The target was a thioredoxin family protein from an Actinomycetota bacterium, possibly a single domain of it.

Target sequence: MSKIILLGANWCPVTQDAKNLFKSLKGEPGLNYEYVDIDSDKGKKLVDKFSVTDVPKTIVEDKIIFHGEPPKDKLIQLINKDT

Starting nanobody (VHH) sequence, numbered sequentially: EVQLVESGGGLVQPGGSLRLSCAASGSISSEYVLAWYRQAPGKGRELVAGISSGGITGYADSVKGRFTISRDNAKNTLYLQMNSLRPEDTAVYYCAFYSYPTARTDEPDYWGQGTLVTVSS

This is the structural model for those sequences.
Amino acid sequence: MSKIILLGANWCPVTQDAKNLFKSLKGEPGLNYEYVDIDSDKGKKLVDKFSVTDVPKTIVEDKIIFHGEPPKDKLIQLINKDT
Amino acid sequence: EVQLVESGGGLVQPGGSLRLSCAASGSISSEYVLAWYRQAPGKGRELVAGISSGGITGYADSVKGRFTISRDNAKNTLYLQMNSLRPEDTAVYYCAFYSYPTARTDEPDYWGQGTLVTVSS
Repeated sequence: MSKIILLGANWCPVTQDAKNLFKSLKGEPGLNYEYVDIDSDKGKKLVDKFSVTDVPKTIVEDKIIFHGEPPKDKLIQLINKDT
Repeated sequence: EVQLVESGGGLVQPGGSLRLSCAASGSISSEYVLAWYRQAPGKGRELVAGISSGGITGYADSVKGRFTISRDNAKNTLYLQMNSLRPEDTAVYYCAFYSYPTARTDEPDYWGQGTLVTVSS
């Protein structure tokens, strides 16, 4: 079970597009998704860890997998990877 | 109270470059976001790029790779370097300020008056 983290900011419209994409996939088996804001305690640690300079980022297993809004087909492939 | 004054707009040929400036003054909080929005004729206002007081940036997909947002921390001045300009970049560009960029707000607290950028042959 791989946790998918969307690291972003509410003042970023591409982050909002990505959040809507993840919401649209709520019915997919195996989706384990968390939104993390860059100004939260967890977000600040992730920003420091990955030297993040722009948002959003999609992080899985301590690796940035996507920059910006993920392509829907690749995100679905990622979700289904462990099945 | 925050006041925002934009400059640097003008007429440029496709493929050209412009640099927009926005001077922010007044009661500047220690945590904020400065952003560029644009509004093309007949369209709504859209976010182009933002930069937090901590230096984190966000870009619209339509401008990523061509536009660079930056700021001069000492002067509270925001810049937008626009390269590889296209006719669809034609718009009034607005500077915007978020006083407290918490998760609770989607809208800027203050707006500038705008500067016109026209990209045409």

All structures and binding effects described here were predicted by computation, and none was measured.

## Variant 1: position 56

Binder isoleucine 56, in CDR2, was changed to glutamate. The starting design, which served as the parent, could not be placed reliably on the target, so the isoleucine had no known partners. The replacement was predicted to be damaging and was dropped. The variant's placement was also uncertain, leaving no contacts to explain the cost of exchanging a hydrophobic side chain for a charged one.

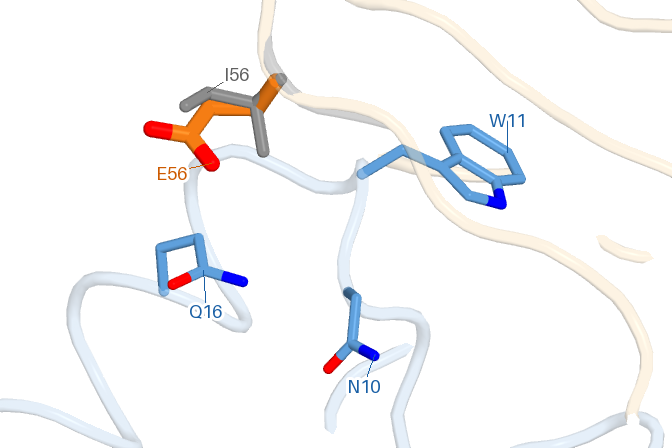
Isoleucine 56 to glutamate near target Asn10, Trp11 and Gln16, with the old binder laid onto the new pose, the old side chain gray, the new one orange and target residues blue. Each close-up shows one of several predicted models, with close polar atoms joined by dashes; only those that persist from model to model count as bonds in the text.

## Variant 2: position 51

Binder isoleucine 51, another CDR2 residue without assignable contacts, was changed to tyrosine. The larger aromatic side chain was predicted to be tolerated, but the binding mode remained unresolved and the parent was retained.

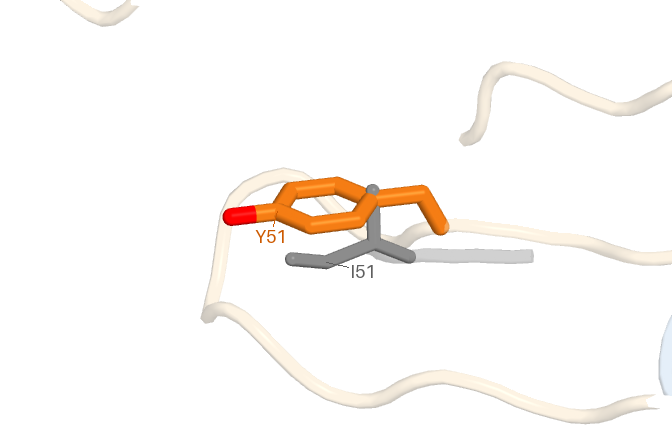
Isoleucine 51 to tyrosine, with no target residue close enough to be drawn.

## Variant 3: positions 51 and 57

Two CDR2 replacements were combined, isoleucine 51 to tryptophan and threonine 57 to glutamine. Neither original residue had established partners. The pair was predicted to be neutral and was not kept. With both designs poorly placed, this said little about either position in a well-formed interface.

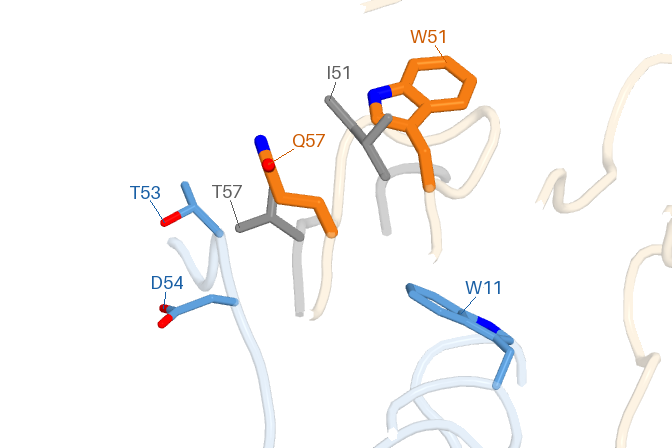
Isoleucine 51 to tryptophan and threonine 57 to glutamine, with target Trp11, Thr53 and Asp54.

## Variant 4: positions 104 and 106

In the binder's CDR3, arginine 104 was changed to glutamate and aspartate 106 to glycine. The contacts of both were unknown in the parent. Together, the replacements were predicted to stabilize the complex, and this variant became the parent.

A binding mode could now be described, although Glu104 only grazed target Asn10 and Gly106 made no consistent contact. Such sparse contacts did not explain the gain. Altered charge or flexibility may have helped CDR3 settle against the target, but neither replacement could be credited alone.

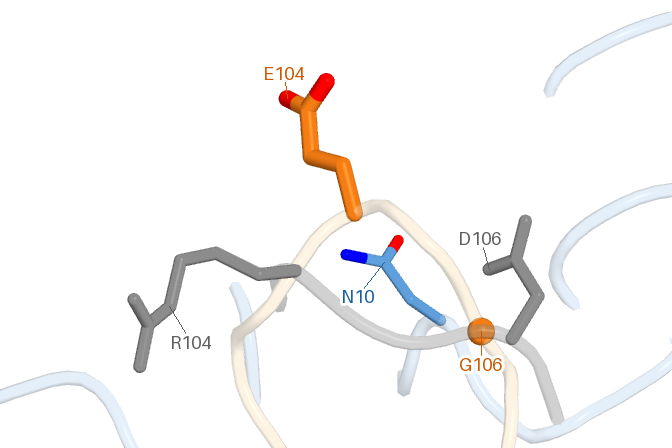
Arginine 104 to glutamate and aspartate 106 to glycine, with target Asn10.

## Variant 5: positions 33 and 102

This variant changed valine 33 to leucine in CDR1 and threonine 102 to tyrosine in CDR3. Binder Val33 had rested against target Trp11, a loop residue, while Thr102 lay against target Asp37 and Asp39. The combination was predicted to be damaging and was discarded. The binder no longer had a dependable position on the target. Both side chains had grown, so crowding at either site was plausible.

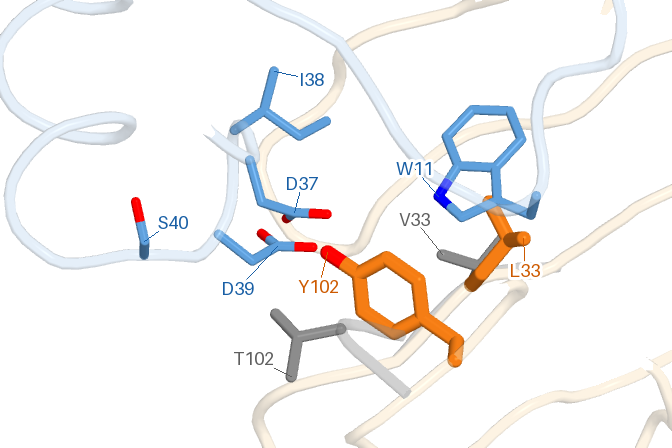
Valine 33 to leucine and threonine 102 to tyrosine, laid onto the parent's pose, with target Trp11, Asp37, Ile38, Asp39 and Ser40.

## Variant 6: position 57

Binder threonine 57 was changed to valine. Its backbone had been hydrogen bonded to the backbones of target Thr53 and Val55, and its side chain to the backbone of Thr53. The replacement was predicted to be tolerated, and the parent stayed in place.

Val57 preserved the backbone pairing, gave up the side-chain bond and lay against target Asp54. Valine has nearly the shape of threonine, which suggested that the hydroxyl was dispensable while the main chains stayed paired.

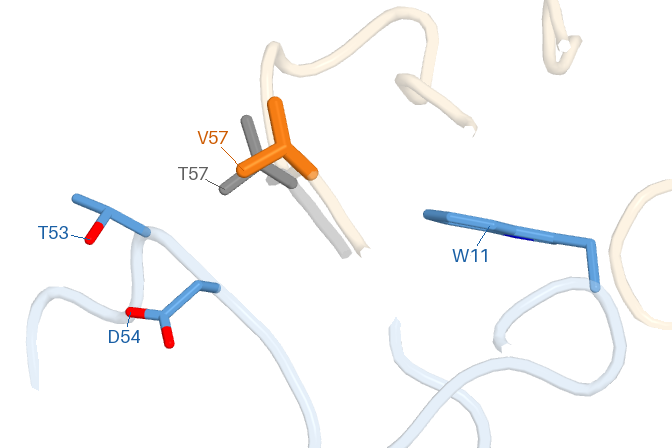
Threonine 57 to valine, with target Trp11, Thr53 and Asp54.

## Variant 7: position 50

At the base of CDR2, binder glycine 50, which lightly touched target Trp11, was changed to proline. Proline was predicted to destabilize the complex and was not adopted. The variant could not be positioned with confidence. The rigid ring may have distorted the binder's backbone or taken up space needed by the tryptophan.

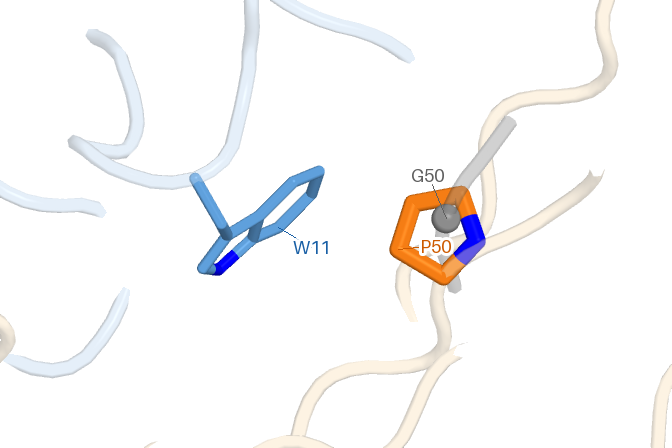
Glycine 50 to proline, with target Trp11.

## Variant 8: position 56

Binder isoleucine 56 was changed to alanine. In the parent it nestled against target Ile38, the helical Val47, and the loop residues Thr53, Asp54 and Val55. The replacement was predicted to be severely damaging and was rejected.

No reliable binding mode remained. A methyl group probably could not fill the largely hydrophobic site that isoleucine had occupied. The earlier result with glutamate was also consistent with a need for nonpolar bulk here.

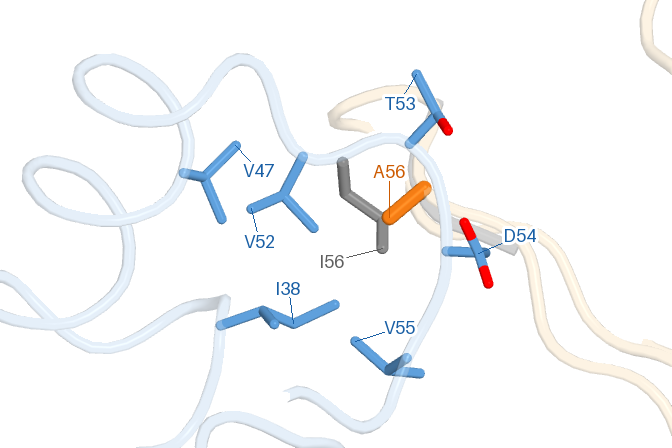
Isoleucine 56 to alanine, laid onto the parent's pose, with target Ile38, Val47, Val52, Thr53, Asp54 and Val55.

## Variant 9: positions 55 and 57

Within CDR2, glycine 55 was changed to serine and threonine 57 to proline. Binder Gly55 had brushed target Thr53, and Thr57 supplied the backbone pairing with target Thr53 and Val55. The two were predicted to destabilize the complex, so the parent was kept.

The variant's placement was uncertain. Proline lacks an amide hydrogen and could have broken the pairing, although serine might also have strained a turn that favored glycine.

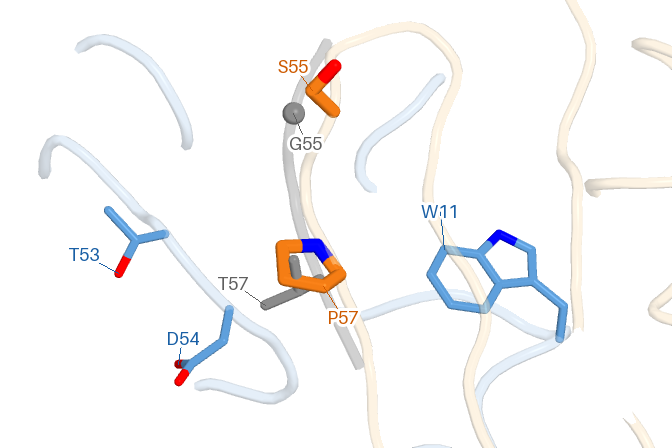
Glycine 55 to serine and threonine 57 to proline, with target Trp11, Thr53 and Asp54.

## Variant 10: position 98

Binder tyrosine 98, a CDR3 residue lying against target Trp11, was changed to isoleucine. This replacement was predicted to be advantageous and was carried forward in a new parent.

Ile98 still met Trp11, while binder Ile56 lost its contact with target Val55. The contacts offered no clear reason for the improvement, though a smaller aliphatic side chain may have fitted the tryptophan better than an aromatic ring.

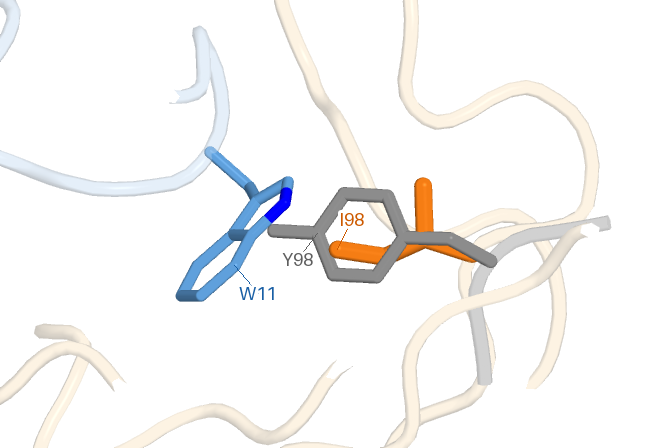
Tyrosine 98 to isoleucine, with target Trp11.

## Variant 11: position 103

In CDR3, binder alanine 103 was changed to phenylalanine. The alanine had formed a hydrogen bond through its backbone to target Asn10. The change was predicted to destabilize the complex strongly and was dropped. No trustworthy placement was obtained. A backbone bond requires a close approach, which the bulky ring may have prevented.

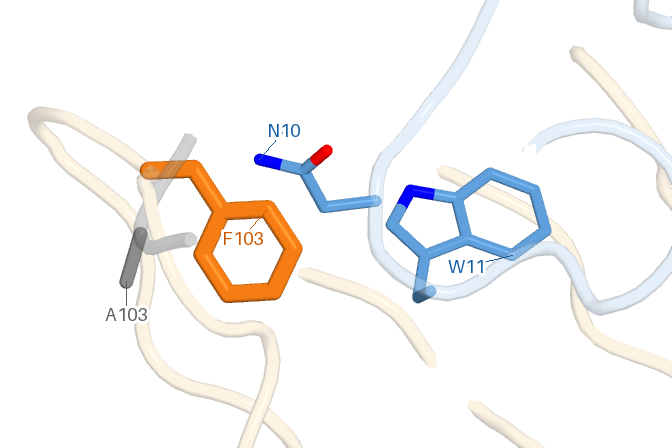
Alanine 103 to phenylalanine, with target Asn10 and Trp11.

## Variant 12: positions 50 and 98

Binder glycine 50 was changed to glutamate and isoleucine 98 to phenylalanine. Both had touched target Trp11, the glycine only marginally. This pair was predicted to be highly damaging and was not retained.

The binding mode became unresolved. Either a charge beside the tryptophan or the return of an aromatic ring at position 98 could have spoiled the fit, and their effects could not be separated.

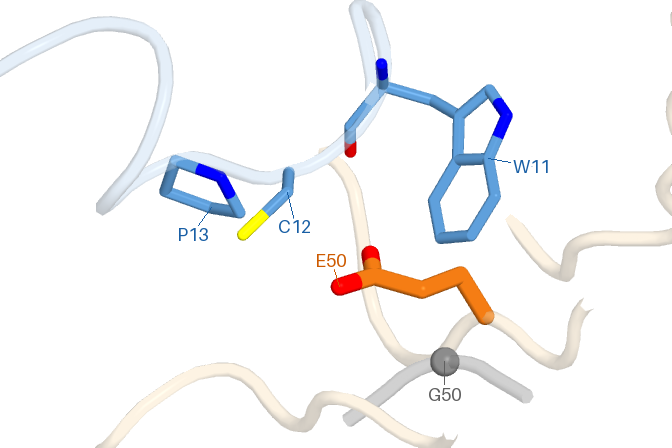
Glycine 50 to glutamate, with target Trp11, Cys12 and Pro13.

## Variant 13: positions 31 and 106

The replacements were glutamate 31 to tyrosine in CDR1 and glycine 106 to asparagine in CDR3. Binder Glu31 had formed a salt bridge with Lys44 on a target helix, and Gly106 now skimmed target Asn10 and Trp11. The variant was predicted to destabilize the complex and was set aside.

Tyr31 found no lasting partner. Asn106 lay against target Asn10 and Trp11 and hydrogen bonded to the Asn10 backbone, but binder Ile98 lost contact with Trp11. The new interactions apparently did not offset the losses, of which the salt bridge was a plausible, though unisolated, cause of the decline.

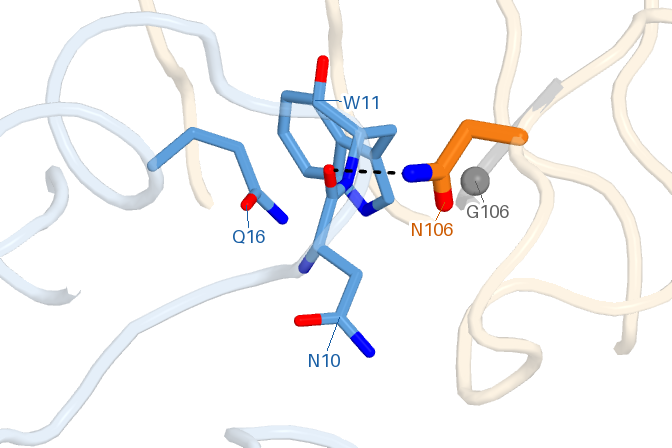
Glycine 106 to asparagine, with target Asn10, Trp11 and Gln16.

## Variant 14: position 52

Binder serine 52, in CDR2, was changed to proline. It had made only glancing contact with target Ile38 and Asp39. Proline was predicted to be severely damaging, and the parent was unchanged.

The variant lacked a dependable placement. Losing such slight contacts seemed insufficient to explain this, so proline more likely distorted the loop that presented binder Ile56 and Thr57.

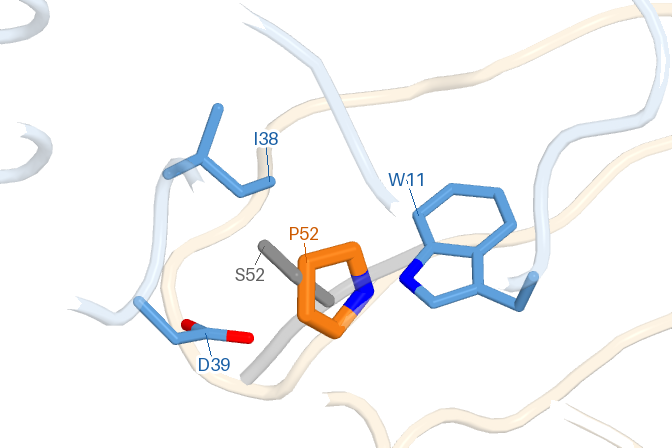
Serine 52 to proline, with target Trp11, Ile38 and Asp39.

## Variant 15: positions 50 and 57

Binder glycine 50 was changed to asparagine and threonine 57 to serine. The glycine had bordered target Trp11, and the threonine had been hydrogen bonded to the backbone at target Thr53 and Val55. The combination was predicted to destabilize the complex markedly and was discarded.

Its orientation on the target was uncertain. Every variant that put a side chain at position 50 had fared worse, suggesting limited room beside Trp11. Serine's lack of branching at position 57 may also have contributed.

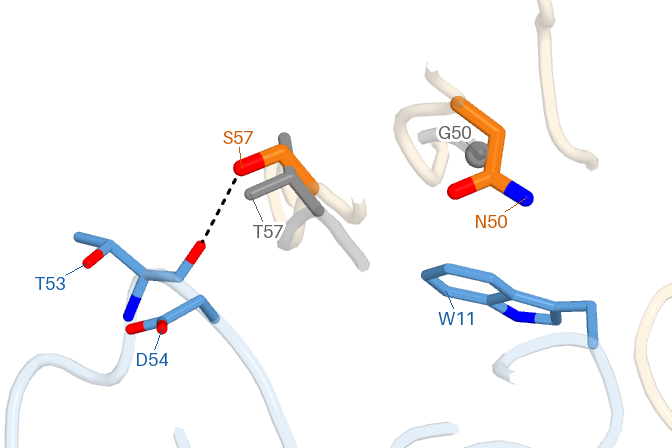
Glycine 50 to asparagine and threonine 57 to serine, with target Trp11, Thr53 and Asp54.

## Variant 16: positions 54 and 57

In CDR2, glycine 54 was changed to arginine and threonine 57 to valine. Binder Gly54 had no persistent partner, whereas Thr57 paired with the backbone of target Thr53 and Val55. The replacements were predicted to be advantageous, and both passed into the new parent.

Arg54 formed a salt bridge with target Asp39 and a hydrogen bond to the backbone of target Ile38. Val57 kept the backbone pairing and rested against target Asp54. Because valine alone had been neutral in an earlier parent, the gain probably came from arginine, whose long, positively charged side chain suited this acidic site.

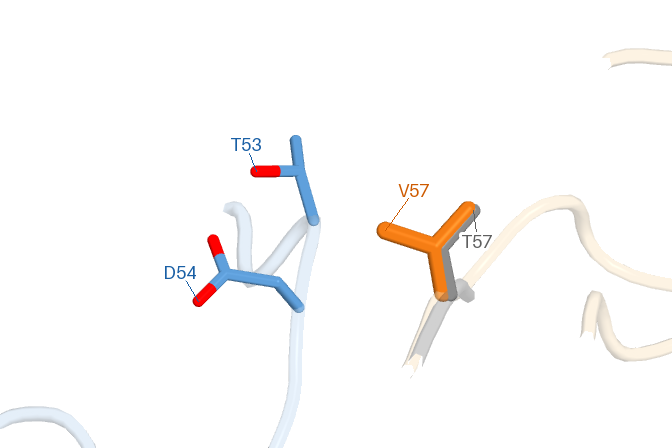
Threonine 57 to valine, with target Thr53 and Asp54.

## Variant 17: position 106

Binder glycine 106, in light contact with target Asn10 and Trp11, was changed to threonine. The replacement was predicted to be tolerated but was not carried forward.

Thr106 sat more fully against both target residues, while binder Ile98 lost its contact with Trp11, as it had in the variant carrying Asn106. One contact with the tryptophan appeared to have been traded for another.

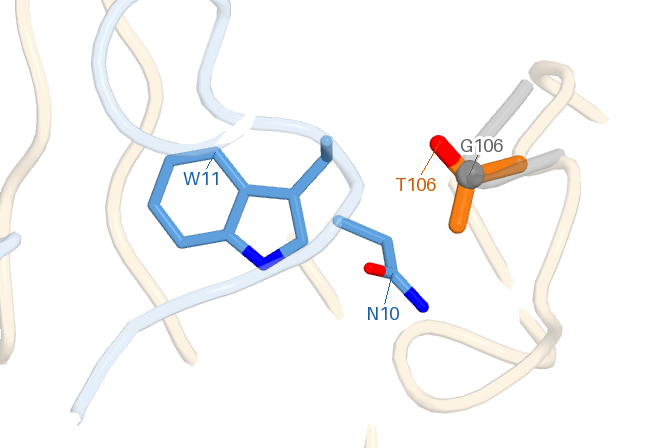
Glycine 106 to threonine, with target Asn10 and Trp11.

## Variant 18: positions 58 and 104

This variant changed glycine 58 to alanine in CDR2 and glutamate 104 to glycine in CDR3. Binder Gly58 had grazed target Trp11, Cys12 and Val55, and Glu104 had grazed target Asn10 and Gln16. The pair was predicted to be damaging and was not kept.

Ala58 lay against target Trp11 and Cys12, and the backbones of binder Gly104 and Pro101 bonded to target Asn10. Binder Ile56 regained target Val55, but framework Leu47 lost target Trp11. Binder Thr102 gained a hydrogen bond to target Asp37 while losing its backbone bond to Asn10 and its contact with Asp39. The interface seemed to have shifted unfavorably, although the contacts did not show which replacement was responsible.

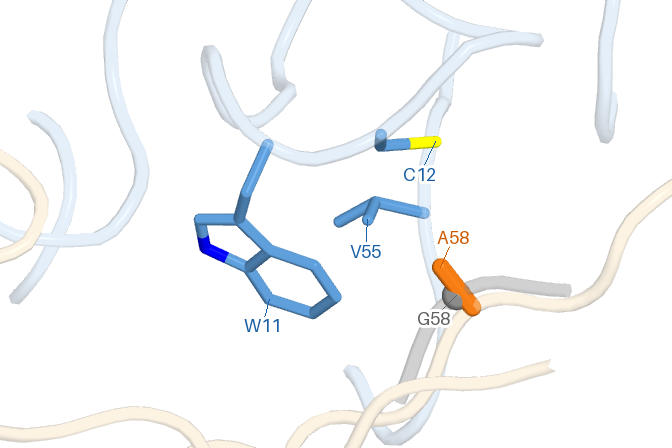
Glycine 58 to alanine, with target Trp11, Cys12 and Val55.

## Variant 19: position 99

Binder serine 99, a CDR3 residue with no regular target contact, was changed to lysine. The effect was predicted to be neutral, and the parent was retained. Lys99 also made no consistent contact, so its charge probably stayed clear of the interface.

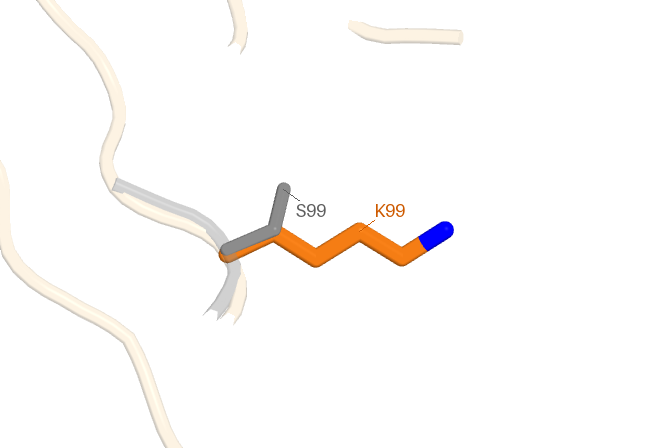
Serine 99 to lysine, with no target residue close enough to be drawn.

## Final design and target preferences

Variant 16 was the best design overall. It carried glycine 54 to arginine, threonine 57 to valine, tyrosine 98 to isoleucine, arginine 104 to glutamate and aspartate 106 to glycine. Its predicted binding was far better than that of the starting design, and its interface was modelled with moderate confidence.

Final sequence: EVQLVESGGGLVQPGGSLRLSCAASGSISSEYVLAWYRQAPGKGRELVAGISSRGIVGYADSVKGRFTISRDNAKNTLYLQMNSLRPEDTAVYYCAFISYPTAETGEPDYWGQGTLVTVSS

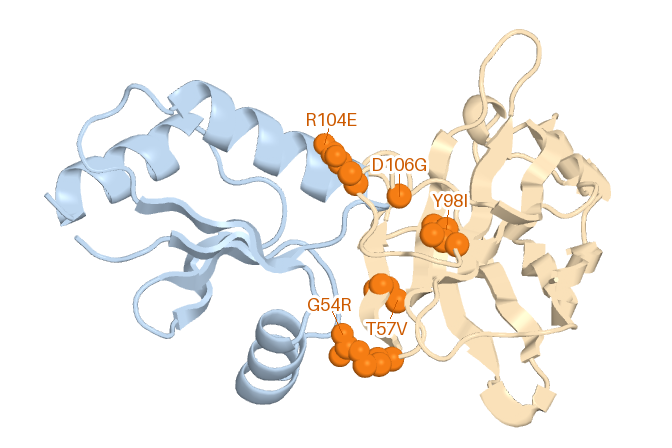
The whole final complex, with the target pale blue, the binder pale orange and side chains that differ from the start shown as orange spheres.

The predictions favored aliphatic side chains around target Trp11, supplied by binder Val33, Leu47 and Ile98, with glycine at position 50 apparently leaving room. They also favored a substantial hydrophobic residue at binder position 56, against target Ile38 and Val47. Position 57 accepted threonine or valine, each pairing with the backbone of target Thr53 and Val55. Binder Thr102 and Ala103, both compact, bonded through their backbones to target Asn10.

Complementary charges appeared useful, with binder Arg54 meeting target Asp39 and binder Glu31 meeting target Lys44. Like charges remained close at binder Glu31 and target Asp39, and at binder Asp61 and target Asp17, but relieving them was not tested in isolation.

The predictions argued against proline at binder positions 50 and 52, alanine or glutamate at 56, and a bulky ring at 103. With less certainty, because the replacements came in pairs, they also argued against enlarging positions 33 and 102, placing proline at 57, or giving up the salt bridge at 31.